Designing a minibinder against a bacterial RNA pyrophosphohydrolase

The starting design is a 74-residue helical minibinder set against a bacterial RNA pyrophosphohydrolase.

Target sequence: MSDPLYRSGIGLMIRNRDNRIFMGERLDNPGHFQMPQGGIDEGEEPEATVFRELYEETGIRNAGIVAQMNEWLYYDFPEDWRKRLFNGRYKGQRQKWFLLDFTGEDGEIDLQAHEEQEFSSYQWILAETVPALAIDFKKDTYERVLADFLRHF

Starting binder: RRRRRRFLKVDMEGYDEEQKELVIAMQWFFRDFMNFDDDDDDDDDDDNEDAFAEIVRELVDSGDFDVFDELVRR

Backbone model:
């Protein structure tokens, strides 16, 4: 469902066969890890965005959607910023989060699959440590995402 | 057809180390938002970067950590 006041994206909690979660080290912010995320292109359905961003950021093709959060997570600009940015078109951004099962082998992972590389390295970590590893401003979001998806572990 | 925006850099000349850390955190926060591509995002790109840099400098100059904490932690 579109919401014209928000730029819409998706986030990916990717689980491997050992029940560990993919986190990539940002190329542009060394030492800082995040789960993959990306914007939904105009006219694109969120599930199509999921597989496009998955491939672009990690090279993974052998994965399936296990679950998605029922709610969008919203990130609003302060009111006075909204009017100064983007000609006032947007209140902020929002993300729909998906849980994926990676069914391939680690050799499939290619962080340079797309010309614009997002991650310089990656780790598979215990799900309960995901918020602790996240960059500060993403920790609350990751706690909510993990709490929602824990029923699938 | 998707394009990622160039890395936004705010001029930190004259700032102390705490002020520089605030600038860096705000640049990362805004870059996440700017990484959401769409086909019409080329209009006014320079104006948005200027507005963002101005906002960051205002926050750093005021020393208002509460505004930064609320924004970053949401």
């Amino acid at each position: 469902m579109s919401d014209p006041l928000y730029r819409s994206g998706i986030g990916l909690m990717i689980r491997n066969r050992d029940n560990r979660i993919f986190m990539g080290e940002r190329l542009d912010n060394p030492g800082h890890f995040q789960m993959p995320q990306g914007g939904i292109d105009e006219g694109e359905e969120p599930e199509a965005t999921v597989f496009r961003e998955l491939y672009e950021e990690t090279g993974i093709r052998n994965a399936g959607i296990v679950a998605q959060m029922n709610e969008w997570l919203y990130y609003d600009f302060p009111e006075d910023w909204r009017k100064r940015l983007f000609n006032g078109r947007y209140k902020g951004q929002r993300q729909k989060w998906f849980l994926l099962d990676f069914t391939g082998e680690d050799g499939e992972i290619d962080l340079q699959a797309h010309e614009e590389q997002e991650f310089s390295s990656y780790q598979w970590i215990l799900a309960e440590t995901v918020p602790a590893l996240a960059i500060d401003f993403k920790k609350d979001t990751y706690e909510r995402v993990l709490a929602d998806f824990l029923r699938h572990f | 057809r998707r394009r990622r925006r160039r890395f936004l850099k705010v001029d930190m000349e004259g700032y102390d180390e705490e002020q520089k850390e605030l600038v860096i955190a705000m640049q990362w926060f805004f870059r996440d938002f700017m990484n959401f591509d769409d086909d019409d995002d080329d209009d006014d790109d320079d104006d948005n970067e200027d507005a963002f840099a101005e906002i960051v400098r205002e926050l750093v100059d005021s020393g208002d950590f509460d505004v930064f904490d609320e924004l970053v932690r949401r």

The binder's first helix lays Trp28 against target Asn29 and Phe137, Phe33 against target Phe77 and Phe86, and Phe36 across the strands around target Arg7 and Gly39. Its second helix meets target Trp81, Arg84 and Leu85, and its third reaches target Pro78. Every structure and effect described here comes from computer prediction, not measurement. Each candidate makes replacements in the current lead, the best binder so far.

Where does a candidate with p.Trp28Asn and p.Phe36Leu land relative to the starting design? On par in the prediction, so the start remains the current lead. Asn28 keeps target Asn29 and Phe137 and adds Arg26, while Leu36 covers less of the target's strands. Neither large ring seems essential.

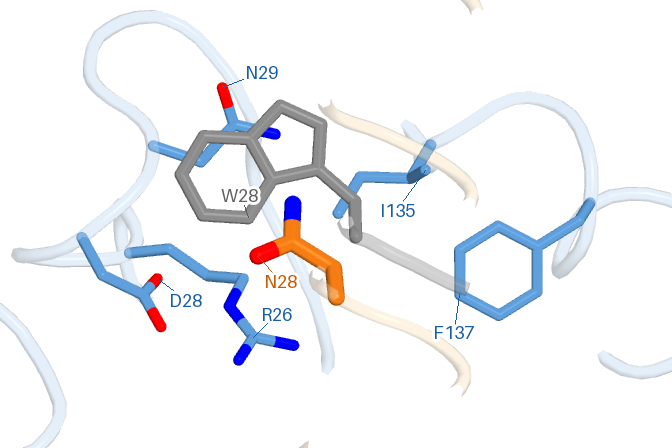
The p.Trp28Asn site near target Arg26, Asn29 and Phe137, with the old side chain gray, the new one orange and target residues blue. The close-ups each come from a single predicted structure, whose polar contacts are dashed; a bond that most other predictions lack is treated as absent in the text.

Might p.Asp38Glu with p.Ala51Trp be expected to weaken binding? Yes, poorer binding is expected, and both are dropped. Binder Asp38 has no steady contact, and Ala51 only grazes target Arg84 and Leu85. Tryptophan may crowd that spot, but the candidate has no reliable pose to confirm this.

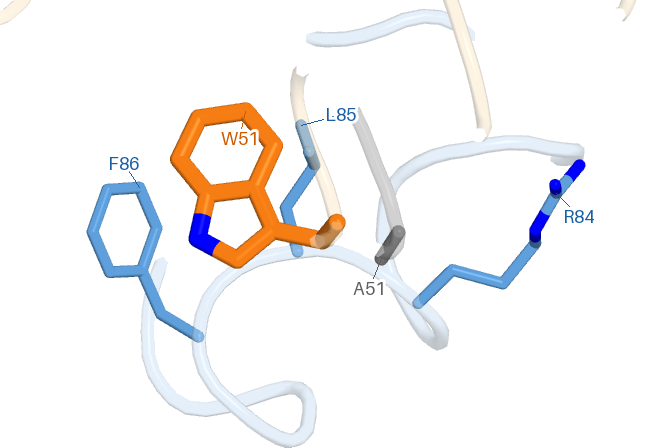
The p.Ala51Trp site with target Arg84, Leu85 and Phe86.

True or false: p.Phe7His with p.Glu54Arg lowers predicted binding. False; it improves, and this becomes the current lead. Binder position 7 makes no steady contact either way, and position 54 trades a salt bridge with target Arg84 for a nearby like charge. These local changes do not explain the gain, though binder Trp28 now also meets target Gln34 and Lys138.

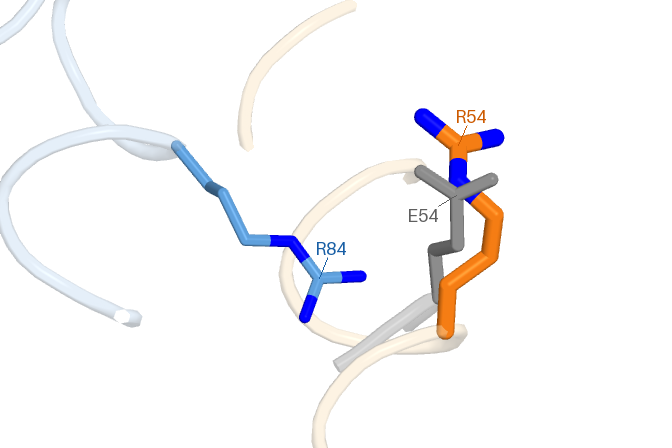
The p.Glu54Arg site with target Arg84.

Is the binder improved by p.Trp28Ile? It appears so in the model, and the replacement is kept. Ile28 retains target Arg26, Asn29, His32 and Phe137, but gives up Ile135, Lys138 and the hydrogen bond to Gln34. Since it touches less, the inference is that a compact, branched hydrophobic side chain fits here more comfortably than tryptophan.

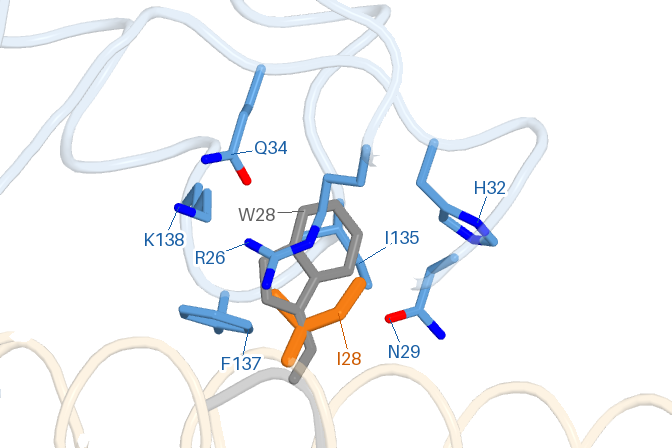
The p.Trp28Ile site among target Arg26, Asn29, His32 and Phe137.

Where does p.Arg1Lys place the binder? Level with the current lead in predicted binding, and it is not adopted. Both side chains are positive, and neither holds a steady contact from this end of the binder. A new touch between binder Val72 and target Asp76 brings no evident benefit.

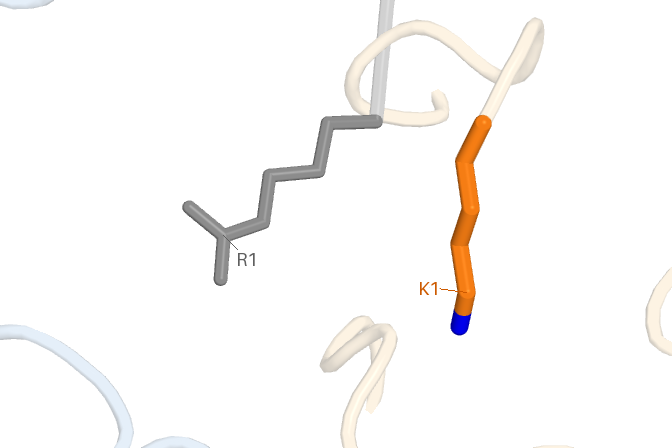
The p.Arg1Lys site, old binder overlaid on the new pose, with no target residue near enough to draw.

Might p.Ile28Gln, p.Met34Val and p.Arg54Phe together be expected to bind more poorly? Yes, far more poorly, and the current lead stays. In that lead, Ile28 rests against target Phe137 and its neighbours, Met34 against target Phe86, and Arg54 near target Arg84. Disturbing hydrophobic packing at separate sites may be costly, but the new pose is too uncertain to interpret and no replacement can be singled out.

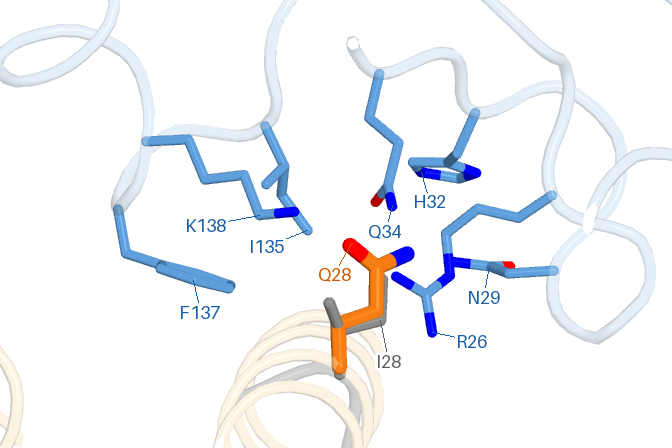
The p.Ile28Gln site with target Arg26, Asn29, His32 and Phe137.

True or false: p.Phe36Ala with p.Val67Gly reduces predicted binding. False; it is about the same, and neither is kept. Ala36 merely brushes target Arg7, Ser8, Gly39 and Gln93, where phenylalanine packs, and Gly67 loses target Trp81. These contacts apparently contribute less than their extent suggests.

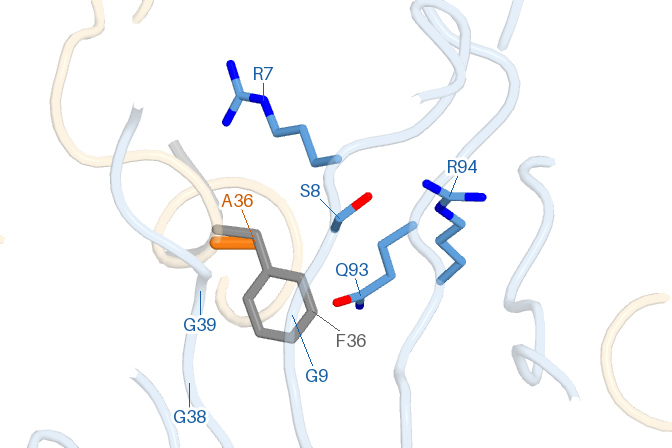
The p.Phe36Ala site with target Arg7, Ser8, Gly39 and Gln93.

Is the binder improved by p.Phe33Val with p.Phe36Thr? It appears not; predicted binding hardly moves, and the current lead stands. Val33 keeps the backbone hydrogen bond to target Arg7, which needs no particular side chain, and packs against target Phe77, Phe86 and Gln93. Thr36 retains only target Gly39, again suggesting that the ring is dispensable.

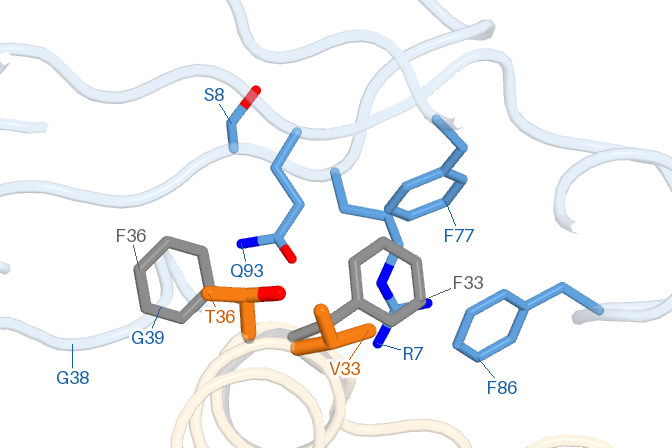
The p.Phe33Val and p.Phe36Thr sites with target Arg7, Gly39, Phe77, Phe86 and Gln93.

Where does p.Phe68Met land? On par with the current lead in the prediction, so Phe68 stays. Both side chains lie against target Phe137, suggesting that a flexible hydrophobic chain covers this ring about as well as another ring does.

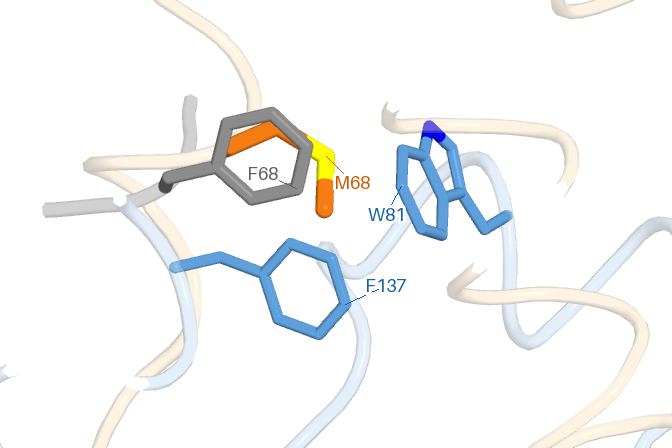
The p.Phe68Met site with target Trp81 and Phe137.

Might p.Val67Met with p.Arg74Trp be expected to weaken binding? No; it should be similar, and neither is adopted. Binder position 67 moves from target Trp81 to Pro78. Trp74 gives up arginine's hydrogen bond to target Tyr6 and its packing on Tyr74, settling against target Leu73, Asp140, Thr141 and Arg144. The exchanges may simply balance.

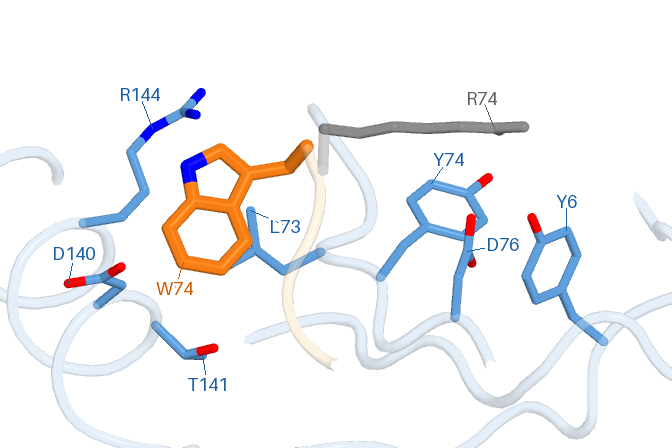
The p.Arg74Trp site with target Tyr6, Tyr74, Asp140 and Arg144.

True or false: p.Ile24Phe with p.Asn48Asp lowers predicted binding. False; it holds about level, leaving the current lead in place. Phe24 loses isoleucine's contact with target His32 and only skims target Asn29. Asp48, similar in shape to asparagine, preserves both the packing on target Phe86 and the hydrogen bond to its backbone.

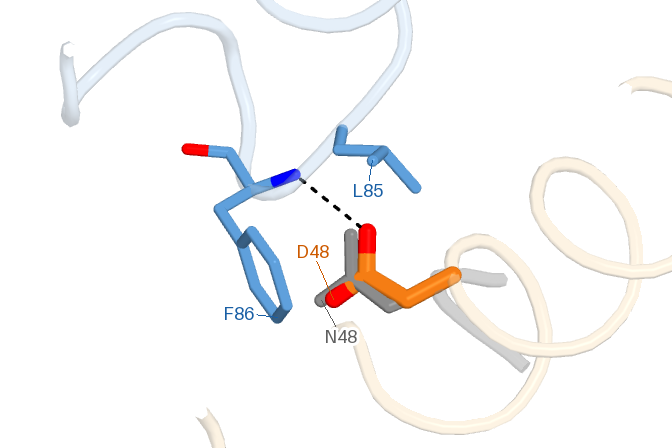
The p.Asn48Asp site with target Leu85 and Phe86.

Is the binder improved by p.Asp37Gly with p.Ala51Glu? It appears so in the model, and both enter the current lead. Position 37 scarcely meets target Arg7 before or after. Glu51 reaches further than alanine, packing against target Arg84 and Leu85 and forming a salt bridge with Arg84, while binder Arg54 no longer sits close to that charge. This pairing plausibly helps, although the glycine may contribute too.

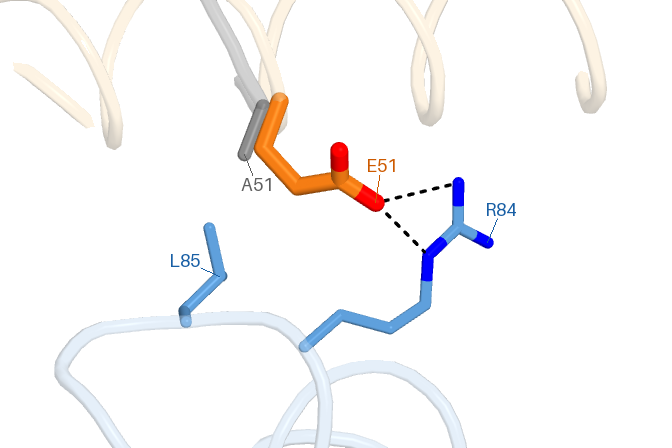
The p.Ala51Glu site with target Arg84 and Leu85.

Where does a candidate with p.Ile28Leu, p.Phe33Met and p.Glu70Tyr land? Far below the current lead in predicted binding, and it is discarded. Leu28 loses target Arg26 and His32. Met33 keeps the backbone hydrogen bond to target Arg7 and contact with Phe77, but trades Phe86, Tyr90 and Gly92 for Gln93. Tyr70 loses glutamate's faint touch on target Asp76 and Pro78. A looser first helix is a possible cause, though no replacement is tested alone.

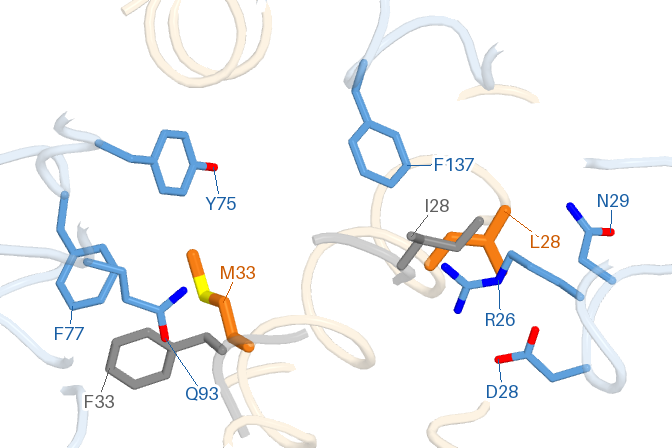
The p.Phe33Met and p.Ile28Leu sites with target Arg26, Asn29, Phe77 and Phe137.

Might p.Glu51Asp with p.Phe52Trp be expected to bind more poorly? Yes, far more poorly, so neither is kept. The shorter Asp51 loses both the packing and the salt bridge with target Arg84. Position 52 moves from target Trp81 and Leu85 to Leu85 and Phe86, and the whole binder shifts. Lost reach, added bulk or both could be responsible.

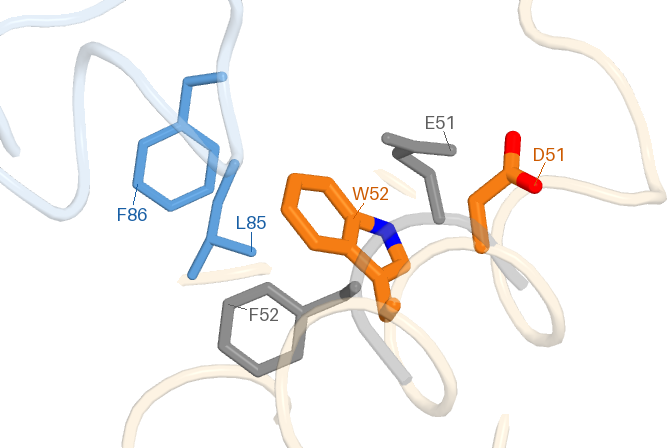
The p.Phe52Trp and p.Glu51Asp sites with target Leu85 and Phe86, old binder overlaid on the new pose.

True or false: p.Arg5Leu with p.Phe36Ile reduces predicted binding. True, and the current lead is retained. Leu5 loses arginine's light contact with target Glu116 and Gln117. The pose shifts, taking position 36 from the target's strands to its Leu85 and Phe86, and binder Asp32 loses a hydrogen bond to target Gln37. Earlier leads tolerate leucine, alanine and threonine at 36, so losing the ring alone is an unlikely explanation.

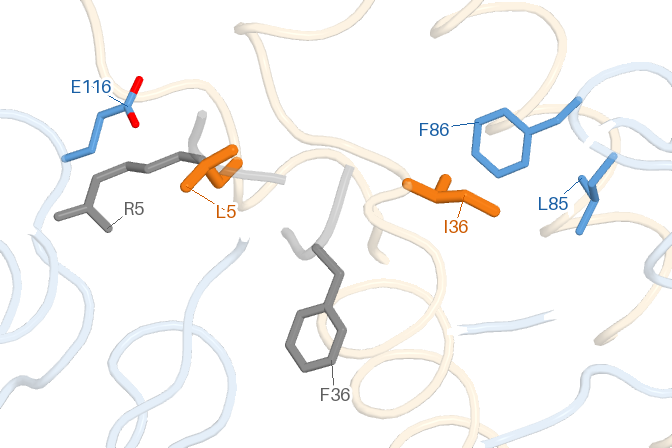
The p.Phe36Ile and p.Arg5Leu sites with target Leu85, Phe86 and Glu116, old binder overlaid on the new pose.

Is the binder improved by p.Ile24Thr, p.Arg31Thr and p.Asp44Glu? It appears so in the prediction, and all are kept. Thr24 maintains contact with target His32. Thr31 gives up arginine's salt bridge to target Asp28 and hydrogen bond to Asn29, while binder His7 gains a hydrogen bond to that aspartate. Where Asp44 only grazes target Asn87, the longer Glu44 packs against target Phe86 and forms a salt bridge with Arg89. That reach may help, but the credit cannot be divided.

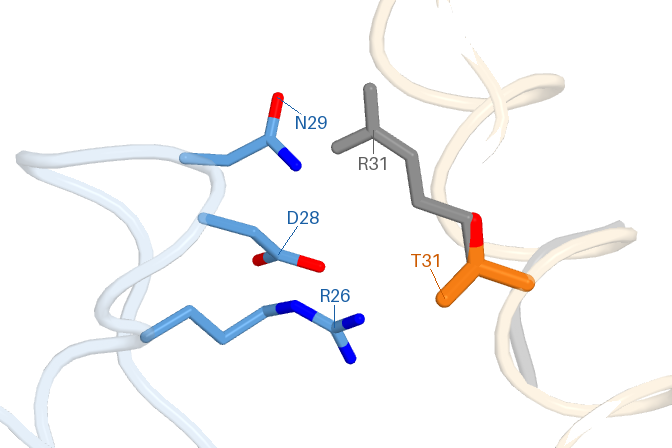
The p.Arg31Thr site with target Arg26, Asp28 and Asn29.

This last candidate is the best overall, with a confidently modelled interface and far better predicted binding than the start. It carries p.Phe7His, p.Ile24Thr, p.Trp28Ile, p.Arg31Thr, p.Asp37Gly, p.Asp44Glu, p.Ala51Glu and p.Glu54Arg.

Final binder: RRRRRRHLKVDMEGYDEEQKELVTAMQIFFTDFMNFGDDDDDDEDDDNEDEFARIVRELVDSGDFDVFDELVRR

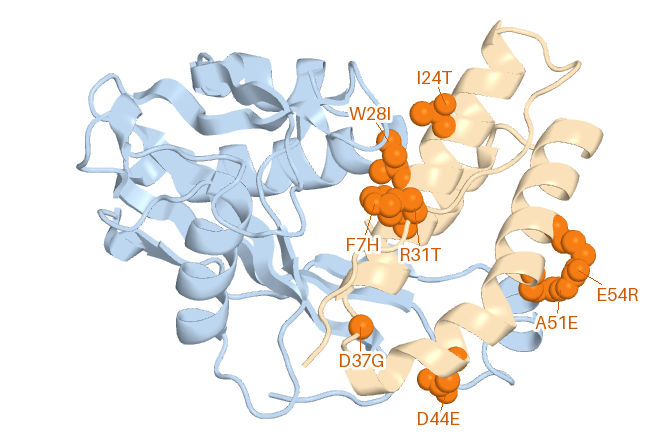
The final complex, target pale blue and binder pale orange, with side chains that differ from the start as orange spheres.

What does this target want from a binder? The predictions favor hydrophobic cover for its aromatic residues: binder Phe29 and Phe33 on target Phe77, Met26, Ile55 and Leu59 on target Trp81, Phe52 on target Leu85 and Phe86, and Ile28 and Phe68 on target Phe137. Only isoleucine at 28 is shown to help by itself, and several of these positions are never varied.

Around that core, the predictions favor acidic side chains long enough to reach the target's positive charges: binder Glu51 for Arg84 and Glu44 for Arg89, alongside the unchanged Asp32 for Arg26 and Lys138. Binder positions 36, 67 and 68 allow some variety. The combinations that fare poorly, and are best avoided, include tryptophan at 51, aspartate at 51 with tryptophan at 52, leucine at 5 with isoleucine at 36, and changes to Ile28 together with Phe33 or Met34.